# Side-chain swaps in a minibinder against SycN

The target is the type III secretion chaperone SycN from Solirubrobacterales.

Target sequence: MDSTLTAIVHETLTDLGVPLRRVAPGEWGLAVDCAGWPLHVGVALRGGLLRAQAEVVGPGRVDPSALLHRNRLGSLVRFAHTGEGAVWIHGDLPAVAVQEAEIDRLLGLLVEEAAWARYAAGPAPGSADGGASSPA

Starting minibinder: GFTREEGERLAERVLAAAEEYGLSEEDRARLRELAEEVREAPPERRATKRAHLLIFLLFALSDKGVAFLDVM

Here is the predicted structure of the unmutated complex.
């Protein structure tokens, strides 16, 4: 584990001013407002990469063809789904490229694209009236 | 929302995956801790605890070359 790189990531994530948990050495969970409710983003230094990942919406909420088509437009990040159909978004940086500005760029793109998918899906099932600001 | 029974089933699936794919004892210990947090979470915190469990599992599986999306 590169302790200098871990410190850079930790400091950058801390400076975002959002809820942040260090789940394990070199692994963080953070919550970012996204289309009216939290996006729970995992960030890790693993395998020579800084990886960021989040579950965006549950199964059956967005047409898989639309996700695939949207992937043509994104840089650094891409959609995928589980075997059960839950939609995730993923992004990576090579460890050698990690610095504050690149982390901010990666997370910004990840949240922006996740918001697009959430708007496309509409309010989460079981959301209270208006749904936009309430966690499940 | 995410029910207590769904949390129990998720915890069971995660720990079974950890064993099946030979995750390290350090990773398995962390997964047990996160799974217990899911089991114990009050309803308003279940989404957060679920997210932490899945996120850690995803990263731990990637160290073994296992596609998380194929496990879930």
């Amino acid at each position: 584990m590169d302790s200098t790189l871990t410190a850079i990531v930790h400091e950058t994530l801390t400076d975002l001013g959002v809820p942040l948990r260090r789940v394990a050495p070199g692994e963080w969970g953070l919550a970012v407002d996204c289309a009216g409710w939290p996006l729970h983003v995992g960030v890790a230094l693993r395998g020579g990469l800084l990886r960021a990942q989040a579950e965006v919406v549950g199964p059956g909420r967005v047409d898989p063809s639309a996700l695939l088509h949207r992937n043509r437009l994104g840089s650094l990040v891409r959609f995928a789904h589980t075997g059960e159909g839950a939609v995730w978004i993923h992004g990576d940086l090579p460890a050698v490229a990690v610095q504050e500005a690149e982390i901010d760029r990666l997370l910004g793109l990840l949240v922006e694209e996740a918001a697009w998918a959430r708007y496309a899906a509409g309010p989460a099932p079981g959301s209270a009236d208006g749904g936009a600001s309430s966690p499940a | 929302g995410f029910t207590r029974e769904e949390g129990e089933r998720l915890a069971e699936r995660v720990l079974a995956a950890a064993e099946e794919y030979g995750l390290s004892e350090e990773d398995r210990a962390r997964l047990r801790e996160l799974a217990e947090e899911v089991r114990e979470a009050p309803p308003e915190r279940r989404a957060t605890k679920r997210a932490h469990l899945l996120i850690f599992l995803l990263f731990a599986l990637s160290d073994k070359g296992v596609a998380f999306l194929d496990v879930m």

Every structure and every shift in binding described here comes from computation, not from experiment.

1. What does Leu69Gly do in the binder's tail, where leucine rests against the target's Ala80, His81, Thr82 and Trp88 and shares a backbone hydrogen bond with Gly83? It brings a predicted gain, and this mutant becomes the best design so far. The glycine only grazes the target's Thr82 and Gly83. The contacts don't explain the gain, though a more flexible backbone may help the tail settle.

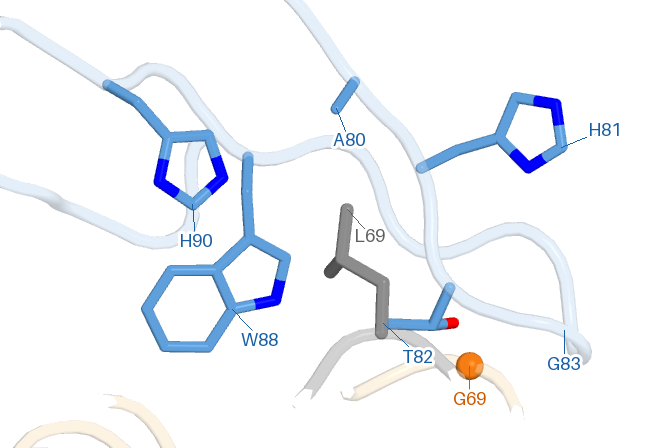
Leu69Gly, with the old side chain in gray, the new residue in orange and target residues, including Thr82, Gly83 and Trp88, in blue. Here and below, any dashes link polar atoms that lie close in one sampled model; the text follows the consensus of the predictions, so the two can differ.

2. How do Arg30Ala and Ala60Leu fare together, given that Arg30 in helix 2 touches the target's Ala24 and Ala60 in helix 3 just reaches its Arg46? The mutant underperforms in silico and is dropped. Ala30 has no lasting target contact, and Leu60 still only brushes Arg46. Elsewhere, the binder's Leu58 leaves target Gln53, while its Phe68 picks up target His81 and His90. Either swap could be responsible.

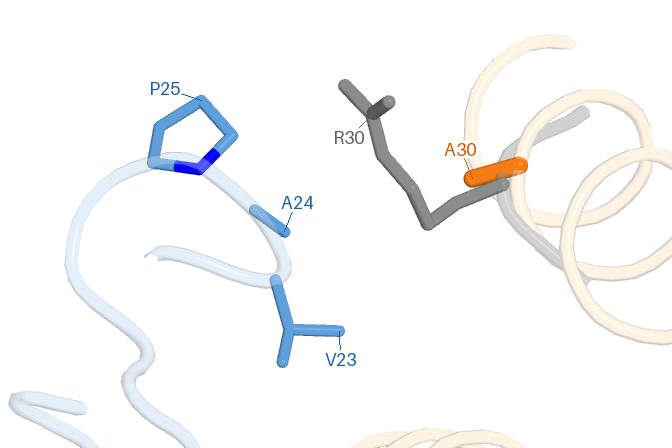
Arg30Ala beside the target's Val23, Ala24 and Pro25.

3. Does Met72Phe matter at the binder's last residue, whose backbone hydrogen-bonds to that of the target's Glu84? Predicted binding is about the same, so methionine stays. Phenylalanine keeps the bond, and the binder's His52 gains contact with target Val23. A link between backbones probably depends little on the side chain.

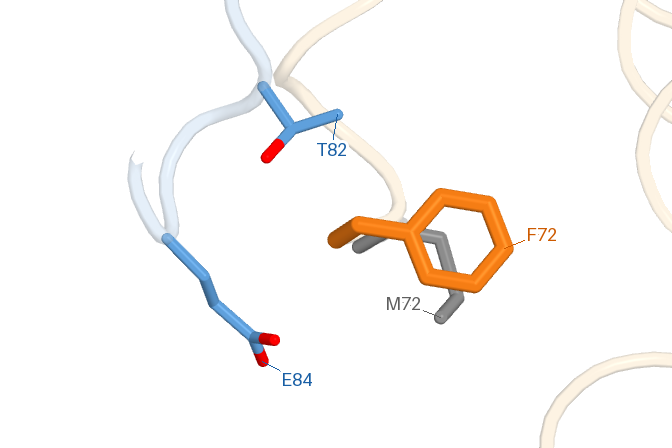
Met72Phe with the target's Thr82 and Glu84.

4. What happens when Arg30Tyr, next to the target's Ala24, is paired with Arg50Met, at a helix 3 residue that forms a salt bridge with the target's Glu55? The result is a large predicted loss, and neither swap is kept. The binder cannot be placed reliably on the target, so its new contacts are unknown. Methionine cannot form the salt bridge, which is a plausible cost, but the tyrosine may also contribute.

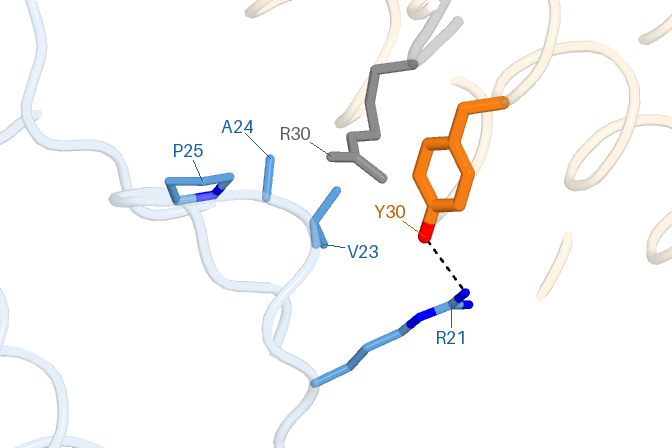
Arg30Tyr with the target's Arg21, Val23, Ala24 and Pro25.

5. What about Arg30Trp, again beside the target's Ala24, together with Leu54Gly, where a helix 3 leucine leans on the target's Trp88? This mutant is predicted to bind far more weakly and is set aside. The new tryptophan spreads over the target's Val23, Ala24 and Pro25, but Gly54 holds no contact, and the binder's Arg13 loses its salt bridge to target Glu84. Glycine may both uncover Trp88 and loosen the helix, although the two swaps cannot be separated.

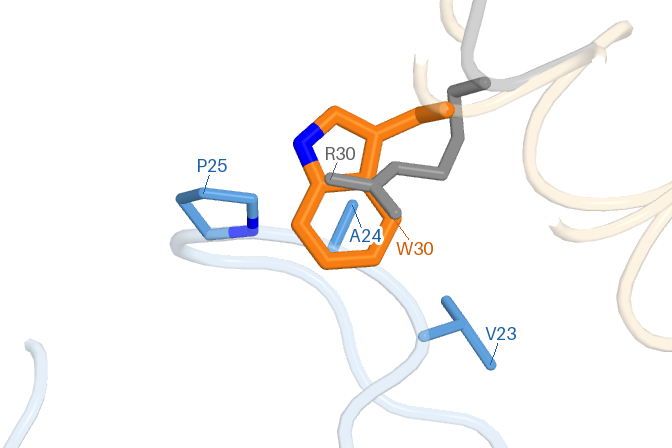
Arg30Trp against the target's Val23, Ala24 and Pro25.

6. How does the target respond to Phe59Trp in helix 3, where the binder's ring lies across target strand residues Gly42, Val43, Ala44, Arg46, Arg51 and Gln53? The mutant underperforms badly in silico, and Phe59 remains. No dependable bound arrangement emerges. One reading is that this patch fits a phenyl ring closely and lacks room for the larger indole.

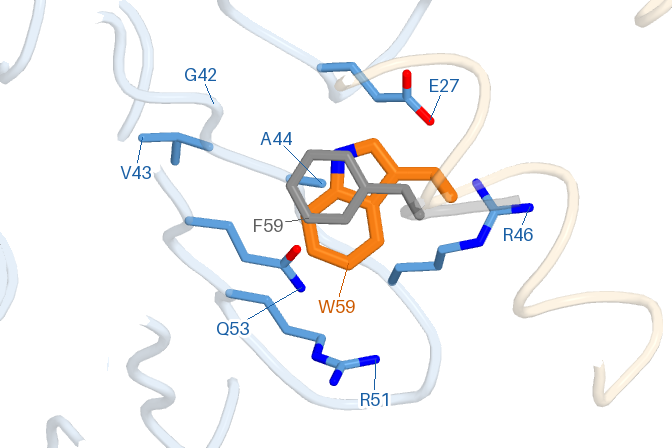
Phe59Trp among the target's Gly42, Val43, Ala44, Arg46, Arg51 and Gln53.

7. What comes of Ile55Asn, at a helix 3 residue that touches the target's Gly42 and Trp88 and hydrogen-bonds through its backbone to target Gln53? A large predicted gain makes this the best design so far. Asn55 keeps those contacts, settles against Gln53 and adds a side-chain hydrogen bond to it, while the binder's His52 reaches target Val23. Asparagine is close to isoleucine in size, and its amide likely suits this spot by giving the polar glutamine a partner.

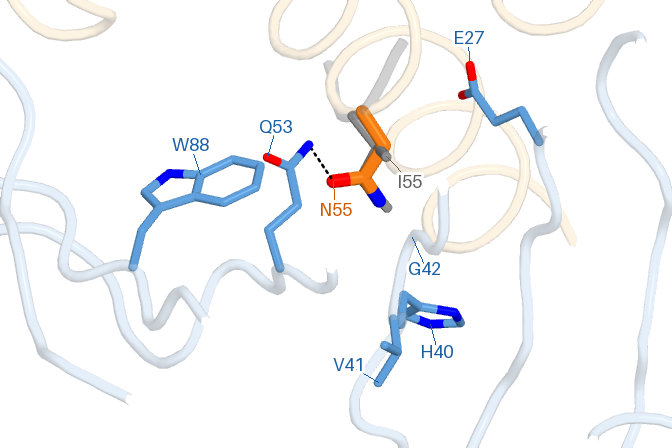
Ile55Asn with the target's His40, Gly42, Gln53 and Trp88.

8. And if Asn55Tyr replaces that amide, which sits against the target's Gly42, Gln53 and Trp88, with an aromatic ring? Binding is predicted to be much weaker, so Asn55 stays. Tyrosine touches more of the target's strands and hydrogen-bonds to the backbone of its His40 and Glu55, but gives up the bonds to Gln53. The binder's Asp27, Ser62 and Met72 also lose their respective links to target Arg46, Arg51 and Glu84. The bulky ring probably shifts the binder out of position.

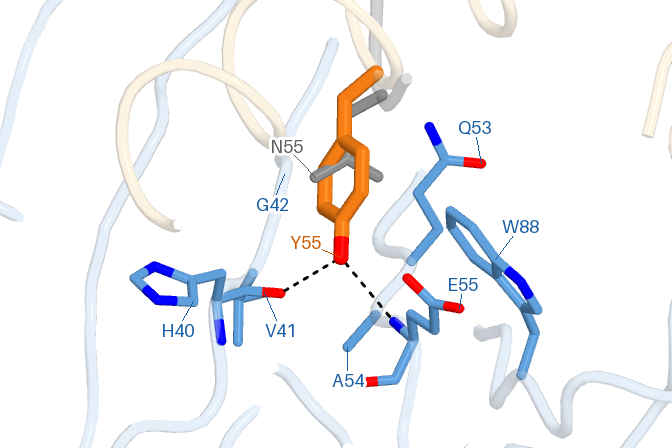
Asn55Tyr with the target's His40, Gly42, Gln53, Glu55 and Trp88.

9. What follows from Phe56His and Leu58Asn in helix 3, where Phe56 contacts the target's Ala24 and Glu27, and Leu58 its Gln53 and Trp88? The pair outperforms the best design so far in silico, and both swaps are carried forward. The His56 side chain hydrogen-bonds to target Glu27, while Asn58 stays against Gln53 and bonds to target His90. The binder's Asn55 also gains a hydrogen bond to the backbone of target His40. Matching polar groups with polar partners seems to help, though neither swap can be credited alone.

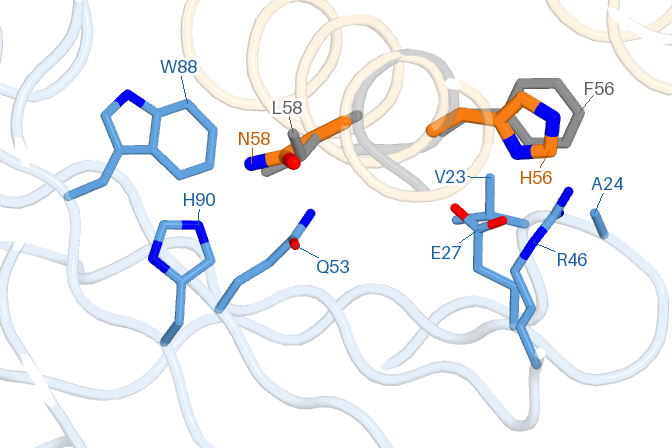
Phe56His and Leu58Asn with the target's Ala24, Glu27, Gln53, Trp88 and His90.

10. How does Leu34Gln play out in helix 2, where leucine sits against the target's Val23? It gives a predicted loss, and leucine is retained. Glutamine hardly reaches the valine, and hydrogen bonds disappear between binder Arg30 and the Val23 backbone and between binder His52 and target Arg21. This small hydrophobic spot appears to need a nonpolar partner.

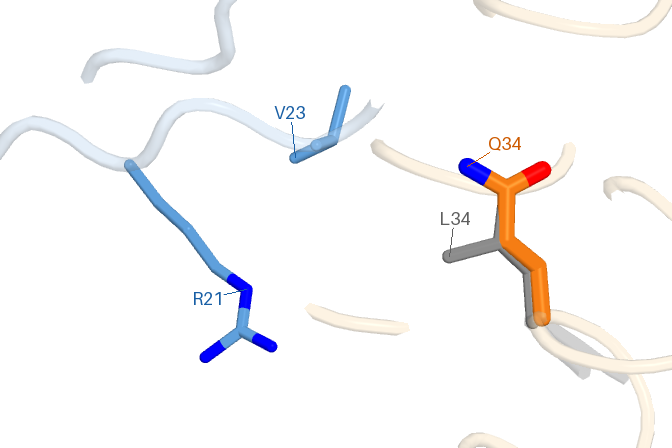
Leu34Gln near the target's Arg21 and Val23.

11. What is the effect of Ala60Tyr, at a binder position that only skims the target's Arg46? The mutant is predicted to bind far more weakly and is discarded. Tyrosine lies against the target's Glu27 and Arg46 and hydrogen-bonds to Glu27. Target Val23 gains contact with the binder's His56 but loses its links to Arg30 and His52. Bulk at position 60 may disturb the neighboring fit, which would also agree with the earlier mutant carrying Ala60Leu.

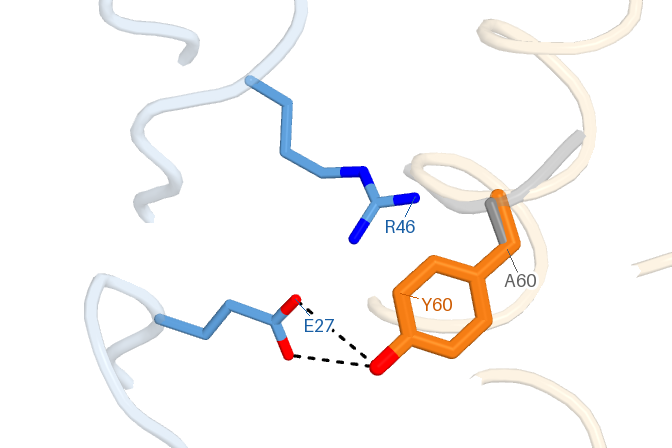
Ala60Tyr with the target's Glu27 and Arg46.

12. Where do Arg50Tyr and Phe59Met lead, with one replacing the partner of the target's Glu55 and the other the ring over its Gly42, Val43 and Ala44? They lead to a large predicted loss, and both are dropped. Tyr50 finds no stable contact, while Met59 covers most of the old patch but misses target Glu27. The backbone bond from binder Met72 to target Glu84 also goes. The missing salt bridge, the missing ring or both could be to blame.

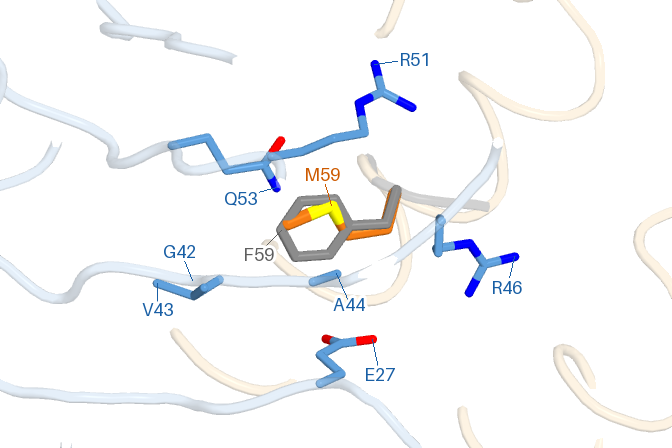
Phe59Met with the target's Glu27, Gly42, Ala44, Arg46, Arg51 and Gln53.

13. What if His56Phe reverses the swap beside the target's Glu27, while Phe59Asp puts an acid where the ring meets the target's Glu27, Arg46 and Arg51? In silico, this mutant underperforms by a wide margin and is not kept. Phe56 touches target Ala24 and Glu27 without histidine's hydrogen bond. Asp59 makes hydrogen bonds to target Arg46 and Gln53, but leaves Gly42 through Ala44 and brings its negative charge close to Glu27. The binder's Asn55 also loses its side-chain bonds. Repulsion and lost packing are likely costs, though the reversal may add to them.

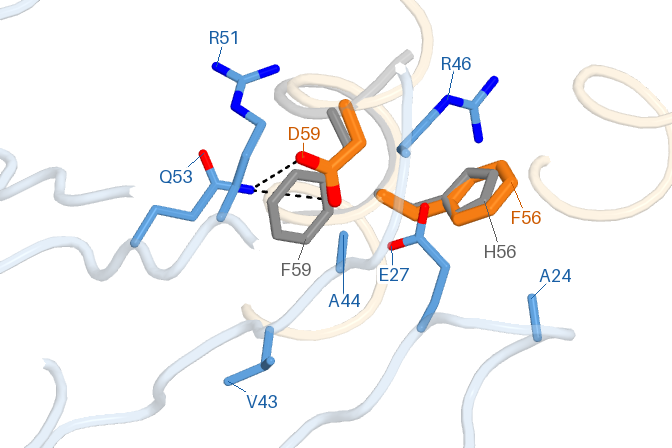
Phe59Asp and His56Phe with the target's Ala24, Glu27, Arg46, Arg51 and Gln53.

14. Does Gly1Met make a difference at the binder's first residue, which lightly brushes the target's Ser127? The prediction is essentially unchanged, and glycine stays. Methionine makes no persistent contact, probably because this end of the chain lies outside the main interface.

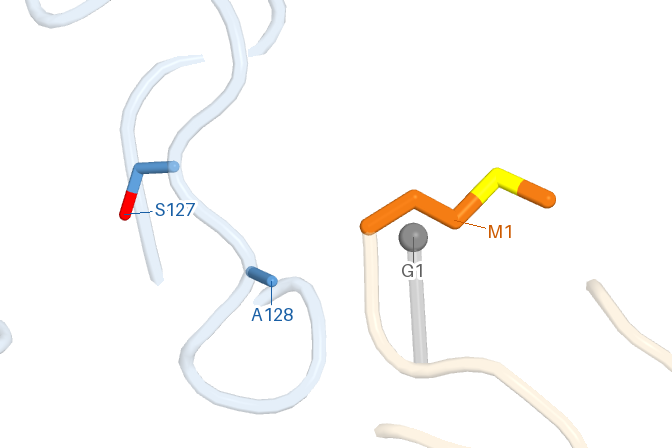
Gly1Met near the target's Ser127 and Ala128.

15. What does a charged residue do in the same place, with Gly1Glu beside the target's Ser127? There is no clear predicted gain or loss, and the swap is left behind. Glu1 forms a backbone hydrogen bond with Ser127 and touches target Ala128. That stretch of the target is likely flexible, so contacts with it may be worth little.

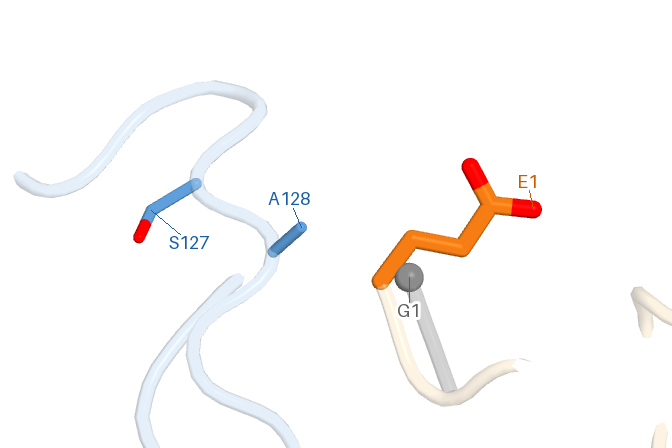
Gly1Glu near the target's Ser127 and Ala128.

16. How does Lys49Arg fare in helix 3, where the lysine's positive charge sits near the target's Arg21? It comes out level in silico, so lysine remains. Arginine places the same charge near Arg21, presumably leaving any repulsion as it was.

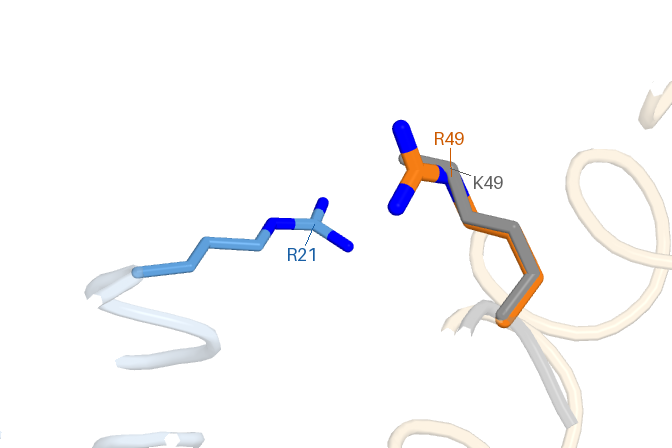
Lys49Arg next to the target's Arg21.

17. What happens with Arg30Ile alone, when the arginine touches the target's Ala24, hydrogen-bonds to its Val23 backbone and lies near its Arg21? Predicted binding holds steady, and Arg30 is kept. Isoleucine retains only the Ala24 contact, so relief from charge repulsion may offset the lost bond. This hints that the earlier mutants at position 30 suffered from their partner swaps or from the particular replacement, more than from losing arginine.

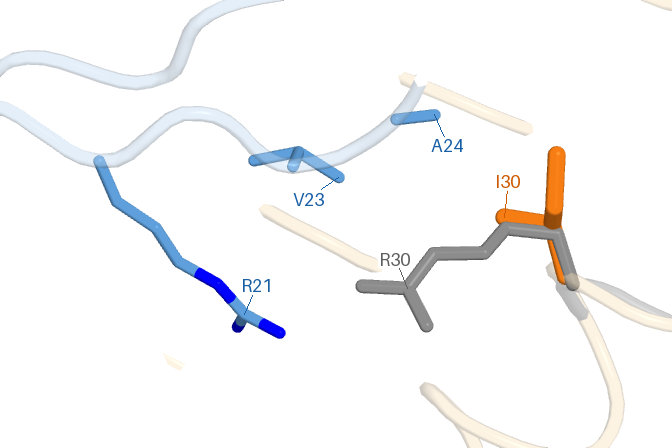
Arg30Ile with the target's Arg21, Val23 and Ala24.

18. What do Phe2Tyr and Arg13Lys do together, where the binder's Phe2 grazes the target's Gly131 and Arg13 in helix 1 forms a salt bridge with target Glu84? The mutant is predicted to bind about as tightly as the best design so far, and neither swap is adopted. Tyr2 has no settled contact, and Lys13 preserves the bridge. Both swaps are conservative, and either positive side chain seems able to pair with Glu84.

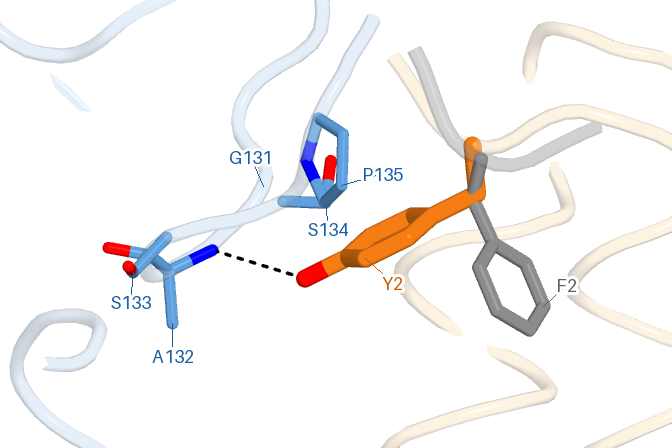
Phe2Tyr with the target's Gly131, Ala132, Ser133, Ser134 and Pro135.

The best design overall carries Ile55Asn, Phe56His, Leu58Asn and Leu69Gly. It is predicted to bind far more tightly than the start, and its interface is modelled with confidence.

Final sequence: GFTREEGERLAERVLAAAEEYGLSEEDRARLRELAEEVREAPPERRATKRAHLLNHLNFALSDKGVAFGDVM

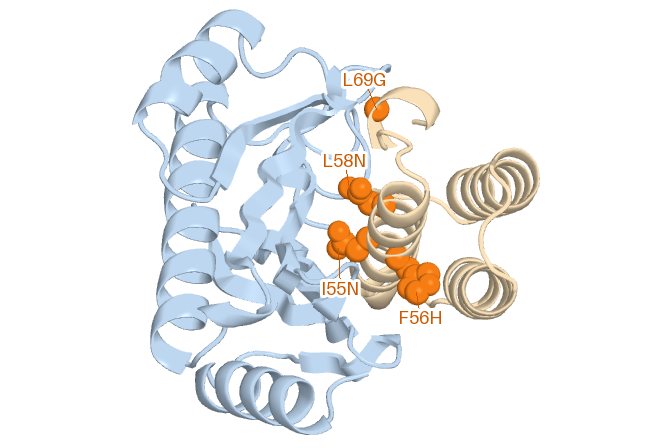
The whole final complex, with the target in pale blue, the binder in pale orange and the side chains that differ from the start as orange spheres.

Against SycN, the predictions favor a binder that lays helix 3 across the target's strands with closely fitting side chains. The clearest preference is for a compact amide at binder position 55, where asparagine bonds to the target's Gln53 and His40 backbone. Histidine at 56 and asparagine at 58 are favored as a pair, facing target Glu27 and His90. Nonpolar contacts matter too: every mutant that replaces the binder's Phe59 shows a large predicted loss, and leucine at 34 suits target Val23 better than glutamine does. In the tail, glycine is preferred to leucine at 69.

The predictions also lean toward keeping the binder's Arg50 opposite target Glu55 and its Leu54 on target Trp88, although that evidence comes only from double swaps. Binder positions 1, 2, 13, 49 and 72 tolerate the replacements tried, and position 30 accepts isoleucine. The changes to avoid are large rings at 55 or 60 and a larger, more flexible or acidic replacement for Phe59. On this surface, a bulky side chain can add contacts of its own and still weaken predicted binding, apparently by unsettling those around it.